Binding a basic surface on a SWIM-type domain-containing protein

The site on this target, a SWIM-type domain-containing protein, posed a mixed chemical problem. It consisted mostly of loops rich in arginine and lysine, interspersed with proline and aromatic rings, so a binder had to cover nonpolar surface while accommodating positive charge.

Target sequence: MPKRIQRKRTKGWRMPENTVYVGRPTKWGNPYKVTAGKSCSCRSAGECDHMGLSYQDAVDLFKDRMERLKTLGRLDFDTDDLEGKDLACWCPLDQPCHADILLKLVNPPQGKAEG

Starting binder: PDFFRGLDPNSPEDRTRAIMRMGEEALRVEEEDPDKGQRLLDLSEYFYDNLFKYSFGQMQAMFDAILNQ

In silico complex, binder last:
């Protein structure tokens, strides 16, 4: 079963075999950046236009985008490029990630008979 | 590689496409040199988040500087 892999910056970490990185700036990346927990660095008066997105917020926006593009027939990647592969992103495994949406999208249930 | 072949430097879509090509090359480099590949990927993500901060020529020079280290 294809699974999500957490990419790490630790020395010696290596991408596992049969794994595709799906974070930014790849075409599979989530354009909605997680910003929860960051303090605003704007010191001047005036509004900061930074909205803190949680992991779940970013995934919800990505899911809506994928569903919309699929309905319009405008997915801009071939699901065969990801089918059967583990998908890597920076998100901790105990947090939601757009890679979970991609896994479900590109790996439909096998052997499921309709009819 | 020529990330910018056929692309309009004033088009947000084309700039994004060029940066995606850079990210793909970074991942290929990572297969043989994990540290260098990671640095190139980080640079490419920086360009993605700062889409019009640099010219095509500047982005290429910055990428090549890391690649040729």
């Amino acid at each position: 079963m294809p699974k999500r892999i957490q990419r790490k910056r630790t020395k010696g970490w290596r991408m596992p075999e049969n794994t595709v990185y799906v974070g930014r700036p790849t075409k599979w990346g989530n354009p909605y950046k997680v910003t929860a927990g960051k303090s605003c660095s704007c010191r001047s008066a005036g509004e900061c236009d930074h909205m803190g997105l949680s992991y779940q917020d970013a995934v919800d926006l990505f899911k809506d985008r994928m569903e919309r593009l699929k309905t319009l027939g405008r997915l801009d990647f071939d699901t065969d490029d990801l089918e059967g592969k583990d998908l890597a992103c920076w998100c901790p495994l105990d947090q939601p990630c757009h890679a979970d949406i991609l896994l479900k999208l590109v790996n439909p249930p096998q052997g499921k008979a309709e009819g | 590689p020529d990330f910018f072949r056929g692309l309009d430097p004033n088009s947000p879509e084309d700039r994004t496409r060029a940066i995606m090509r850079m990210g793909e090359e970074a991942l290929r480099v990572e297969e043989e040199d994990p540290d260098k590949g990671q640095r190139l990927l980080d640079l490419s993500e920086y360009f993605y988040d700062n889409l019009f901060k640099y010219s095509f020529g500047q982005m290429q020079a910055m990428f090549d500087a890391i690649l040729n280290q």

All structures and outcomes here were computed, and none was checked by experiment.

The starting binder presented two helices to the site. Its Ile19, Ser44 and Tyr48 lay against target Pro25, and its Leu27 and Leu41 against target Tyr21, while its Glu30, Asp42, Glu45 and Asp49 formed salt bridges. Each trial made replacements in the parent, meaning the best binder up to that point.

Trial 1. Replacing Gln38 with Trp and Ser44 with Met, both in helix 2, was predicted to be very damaging. Gln38 had rested against target Trp90 and Ser44 against Pro25, but the variant could not be placed reliably. Either larger side chain may have crowded the interface.

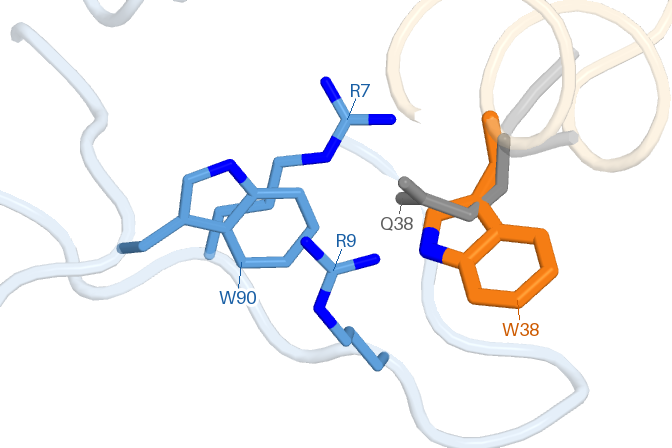
Gln38 to Trp near target Arg7, Arg9 and Trp90, with the old side chain gray, the new one orange and target residues blue. In every panel, a dashed line is a polar contact in that particular model; some don't hold up in repeat predictions, and the text doesn't count them.

Trial 2. Met20 to Tyr, in helix 1, ranked higher and gave a new parent. Methionine had reached only target Lys27, whereas tyrosine covered Pro25, Thr26 and Lys27. Binder Leu41 also gained contact with Pro25. The broad ring probably suited this loop better than a narrow, flexible chain.

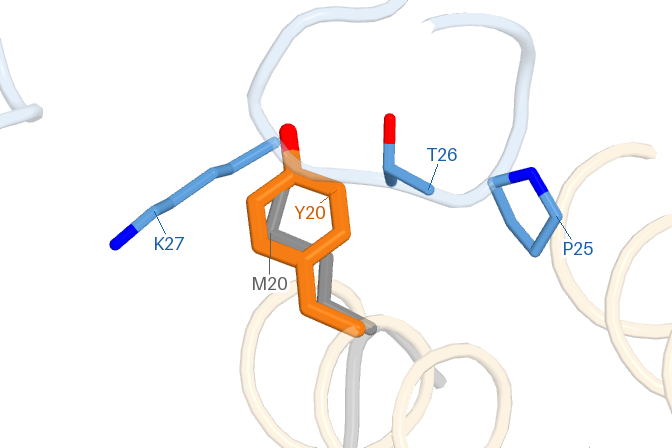
Met20 to Tyr beside target Pro25, Thr26 and Lys27.

Trial 3. With Tyr20 to Met and Asp64 to Gln, the modelled interaction got weaker. Position 20 lost target Pro25 and Thr26, and binder Pro34 lost its contact with target Arg14. Position 64, in helix 3, had no lasting contact in either form, so removal of the ring was the likelier cause.

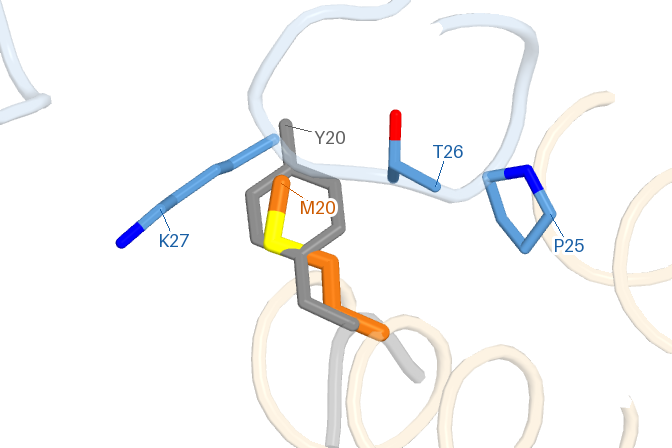
Tyr20 to Met beside target Pro25, Thr26 and Lys27.

Trial 4. Glu30 to Trp in helix 1, with Glu45 to Arg in helix 2, ranked far lower. The glutamates had paired with target Arg7 and Arg24, respectively, and no dependable binding arrangement emerged for the variant. Removing two acids while adding a positive charge plausibly suited this basic surface poorly.

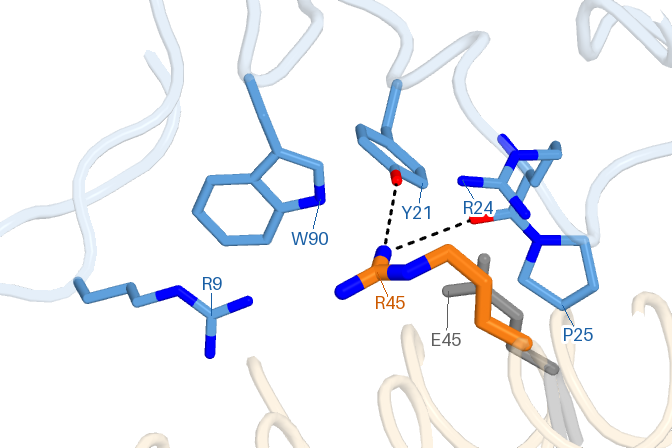
Glu45 to Arg among target Arg9, Tyr21, Arg24, Pro25 and Trp90.

Trial 5. Pro34 to Asp and Glu45 to Trp, both in helix 2, greatly weakened the modelled interaction. The parent had used these positions to touch target Arg14 and pair with Arg24. The variant's placement was uncertain, so the effects of the lost proline, lost salt bridge and added bulk could not be separated.

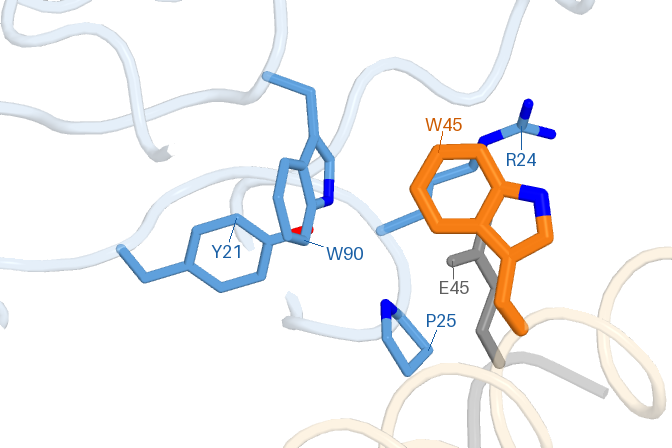
Glu45 to Trp near target Tyr21, Arg24, Pro25 and Trp90.

Trial 6. Two helix 1 replacements, Ile19 to Tyr and Glu30 to Tyr, were together predicted to be severely damaging. Ile19 had touched target Pro25 and Glu30 had paired with Arg7, but the new contacts could not be assigned confidently. Crowding at position 19 or lost charge at position 30 could have been responsible.

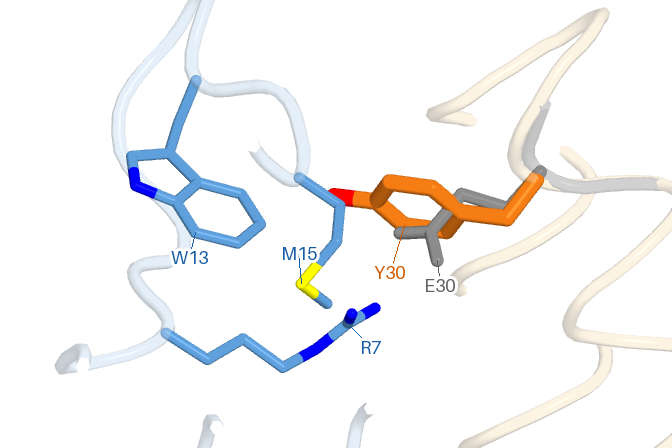
Glu30 to Tyr, overlaid on the parent's pose, near target Arg7, Trp13 and Met15.

Trial 7. The variant carrying Tyr20 to His and Glu30 to Gln ranked far below the parent. No trustworthy complex was obtained. Histidine offered a smaller, more polar ring to target Pro25, Thr26 and Lys27, and glutamine lacked the charge for a salt bridge to Arg7. Either difference might have mattered.

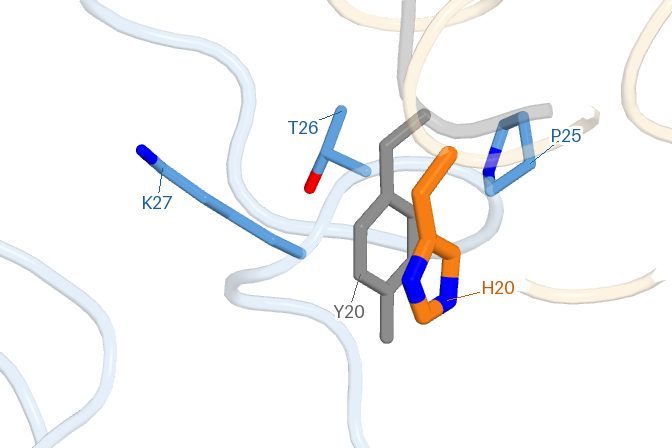
Tyr20 to His beside target Pro25, Thr26 and Lys27.

Trial 8. Tyr20 to Lys alone made the modelled interaction much weaker. Lysine touched only target Lys27, and binder Leu41 lost target Pro25, although binder Ser44 gained it. Methionine had made the same lone contact at a smaller cost, which suggested an added penalty for placing positive charge beside Lys27.

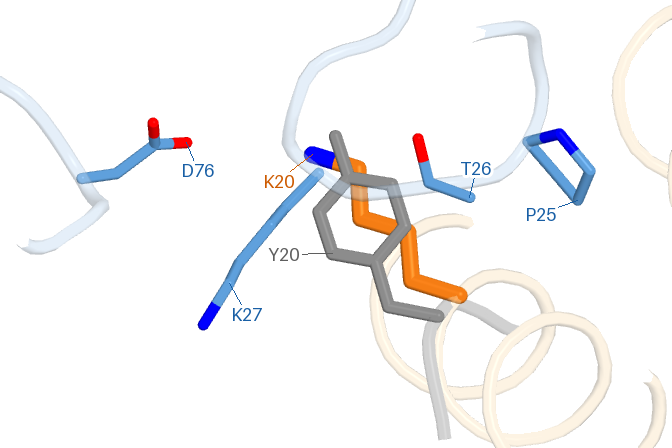
Tyr20 to Lys with target Pro25, Thr26, Lys27 and Asp76.

Trial 9. Glu30 to Lys, combined with Tyr48 to Val in helix 2, was predicted to be highly damaging. Glu30 had paired with target Arg7, and Tyr48 had covered Arg24 and Pro25. The variant's position was unresolved, but charge repulsion and lost aromatic packing were both reasonable explanations.

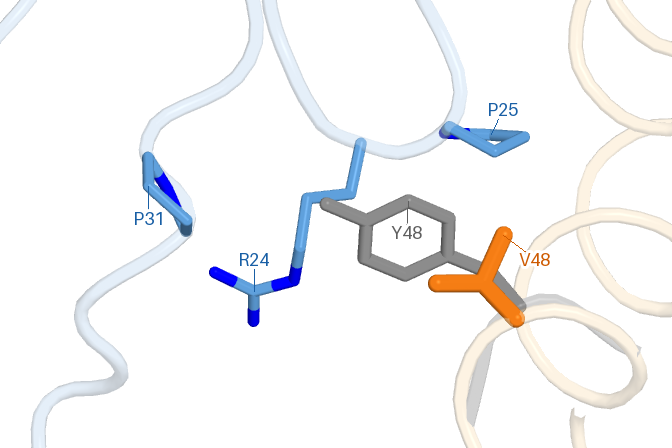
Tyr48 to Val, overlaid on the parent's pose, near target Arg24, Pro25 and Pro31.

Trial 10. Asp42 to Lys, in helix 2, ranked much lower. A salt bridge with target Arg9 gave way to two positive charges close together, and binder Gln38 lost its hydrogen bond to target Arg7. As a single replacement, this gave direct support to the idea that position 42 needed to complement the arginine's charge.

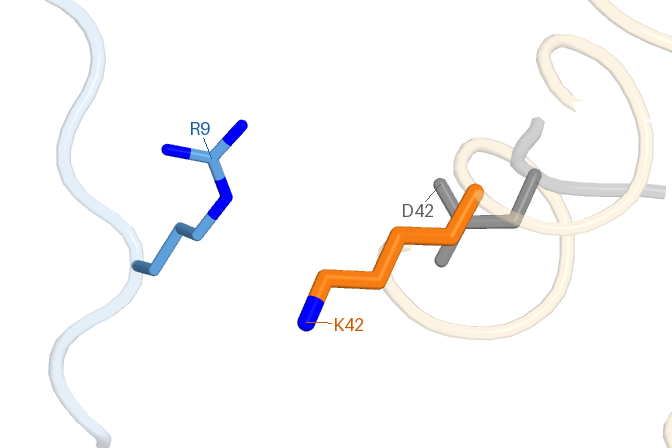
Asp42 to Lys opposite target Arg9.

Trial 11. Glu31 to Arg in helix 1, with Glu45 to Met, was predicted to be advantageous, and both were carried forward. Glu31 had only grazed target Arg14. Arg31 made a backbone hydrogen bond with that residue, hydrogen-bonded to the backbone of target Met15, Pro16 and Thr19, and lay against Met15. Having backbone partners may explain how a positive side chain could suit a basic site. Binder Met45 gave up the salt bridge to target Arg24 but still touched it and added Pro25. That bridge was therefore dispensable here, although neither replacement could be credited alone.

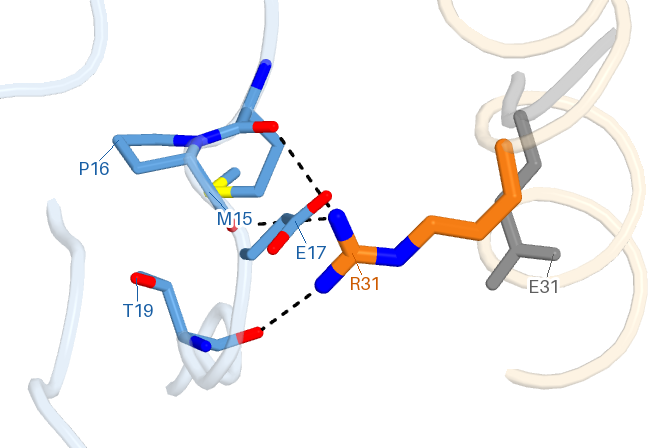
Glu31 to Arg beside target Met15, Pro16, Glu17 and Thr19.

Trial 12. After Gln38 to Met and Lys53 to Ala, the modelled interaction got weaker. Met38 touched target Arg7, Arg9 and Trp90 but lacked glutamine's hydrogen bond to Arg7. Position 53, in a binder loop, made no persistent contact before or after. The extra packing probably failed to make up for the lost polar bond.

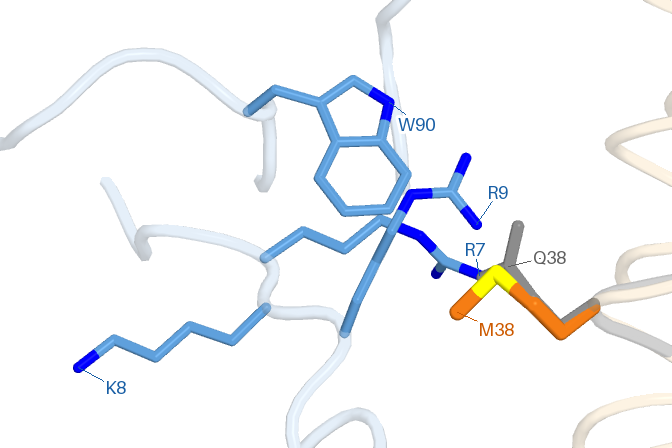
Gln38 to Met among target Arg7, Lys8, Arg9 and Trp90.

Trial 13. Leu27 to Ala in helix 1 and Leu41 to Phe in helix 2 together ranked far lower. Both leucines had pressed against target Tyr21, and Leu41 also against Pro25. The variant had no well-defined placement, suggesting that shrinking one side chain and enlarging the other did not preserve the nonpolar fit.

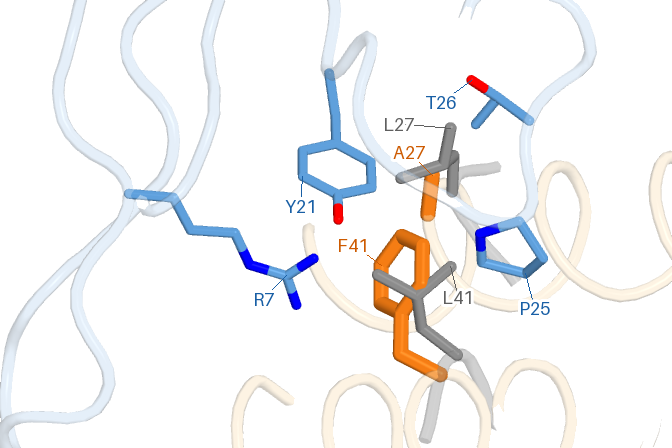
Leu41 to Phe and Leu27 to Ala near target Arg7, Tyr21, Pro25 and Thr26.

Trial 14. Gln38 to Glu with Ser44 to Met was predicted to be strongly damaging. Gln38 had engaged target Arg7 and Trp90, while Ser44 had only brushed Pro25, and the new geometry was uncertain. An acid near arginines might have seemed favorable. Met44 had also featured in trial 1, hinting at limited room there, but it was never tested alone.

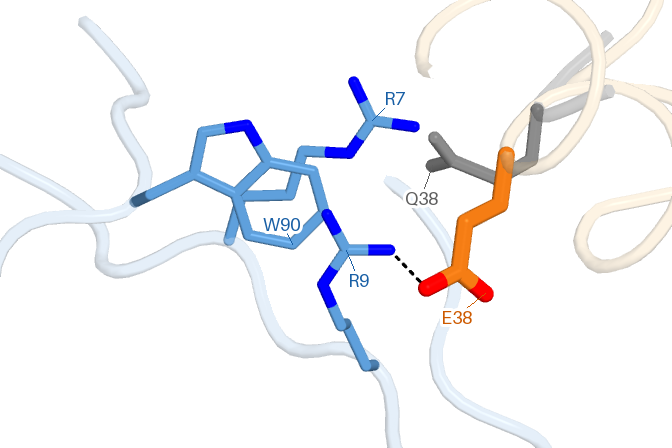
Gln38 to Glu near target Arg7, Arg9 and Trp90.

Trial 15. Ile19 to Val and Gly23 to Ala, both in helix 1, strengthened the modelled interaction and entered the parent. Valine kept the contact with target Pro25, and alanine reached Pro25 and Thr26, where glycine had made no lasting contact. The added methyl group may have filled a small gap or steadied the helix, though its contribution was not isolated.

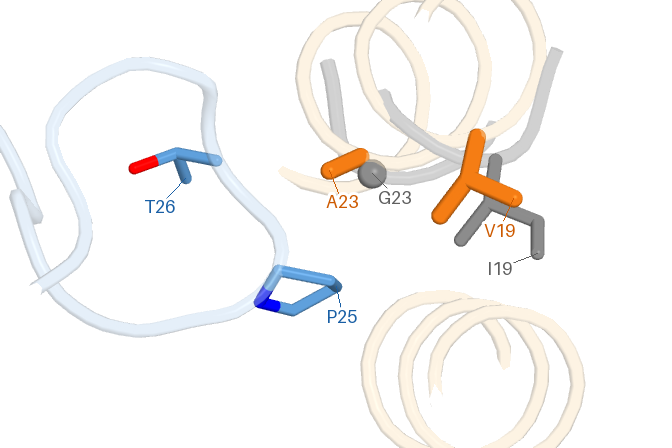
Ile19 to Val and Gly23 to Ala beside target Pro25 and Thr26.

Trial 16. Ala23 to Ile ranked far lower, so alanine stayed. Its methyl group had sat against target Pro25 and Thr26, whereas the isoleucine variant could not be positioned with confidence. The larger, branched side chain probably exceeded the available space.

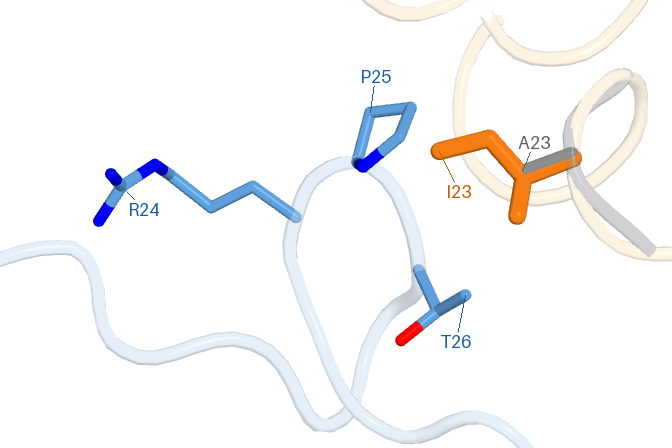
Ala23 to Ile, overlaid on the parent's pose, near target Arg24, Pro25 and Thr26.

The best design came from trial 15 and carried Ile19 to Val, Met20 to Tyr, Gly23 to Ala, Glu31 to Arg and Glu45 to Met. It ranked far above the starting binder, and its interface was predicted with confidence.

Final binder: PDFFRGLDPNSPEDRTRAVYRMAEEALRVEREDPDKGQRLLDLSMYFYDNLFKYSFGQMQAMFDAILNQ

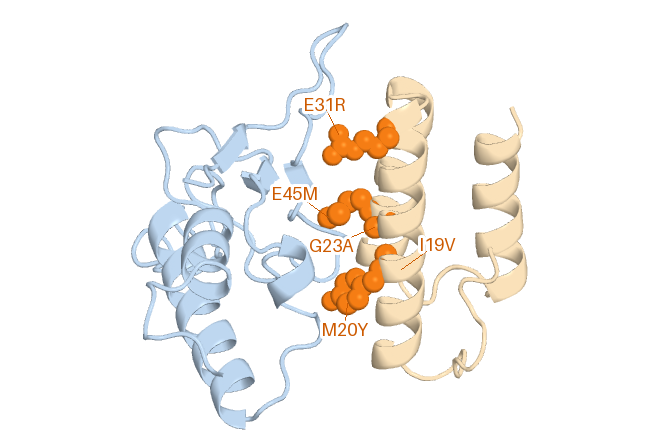
The final complex, with the target pale blue, the binder pale orange and side chains that differ from the start as orange spheres.

Overall, the predictions favored close packing around the target loop from Arg24 to Lys27. The binder supplied an aromatic Tyr20, a small Ala23, and further nonpolar surface from Val19, Met45 and Tyr48, while its Leu27 and Leu41 covered target Tyr21. Around this center, binder Glu24, Glu30, Asp42 and Asp49 paired with target Lys27, Arg7, Arg9 and Lys33, respectively. The favored design also used hydrogen bonds, from binder Arg31 to the target backbone and from binder Gln38 to target Arg7.

The predictions most clearly disfavored lysine at binder positions 20 and 42 and a bulky, branched residue at position 23. They also argued against replacing the binder's Glu30, Gln38 or leucine pair, or enlarging its Ser44, although that evidence came only from paired replacements.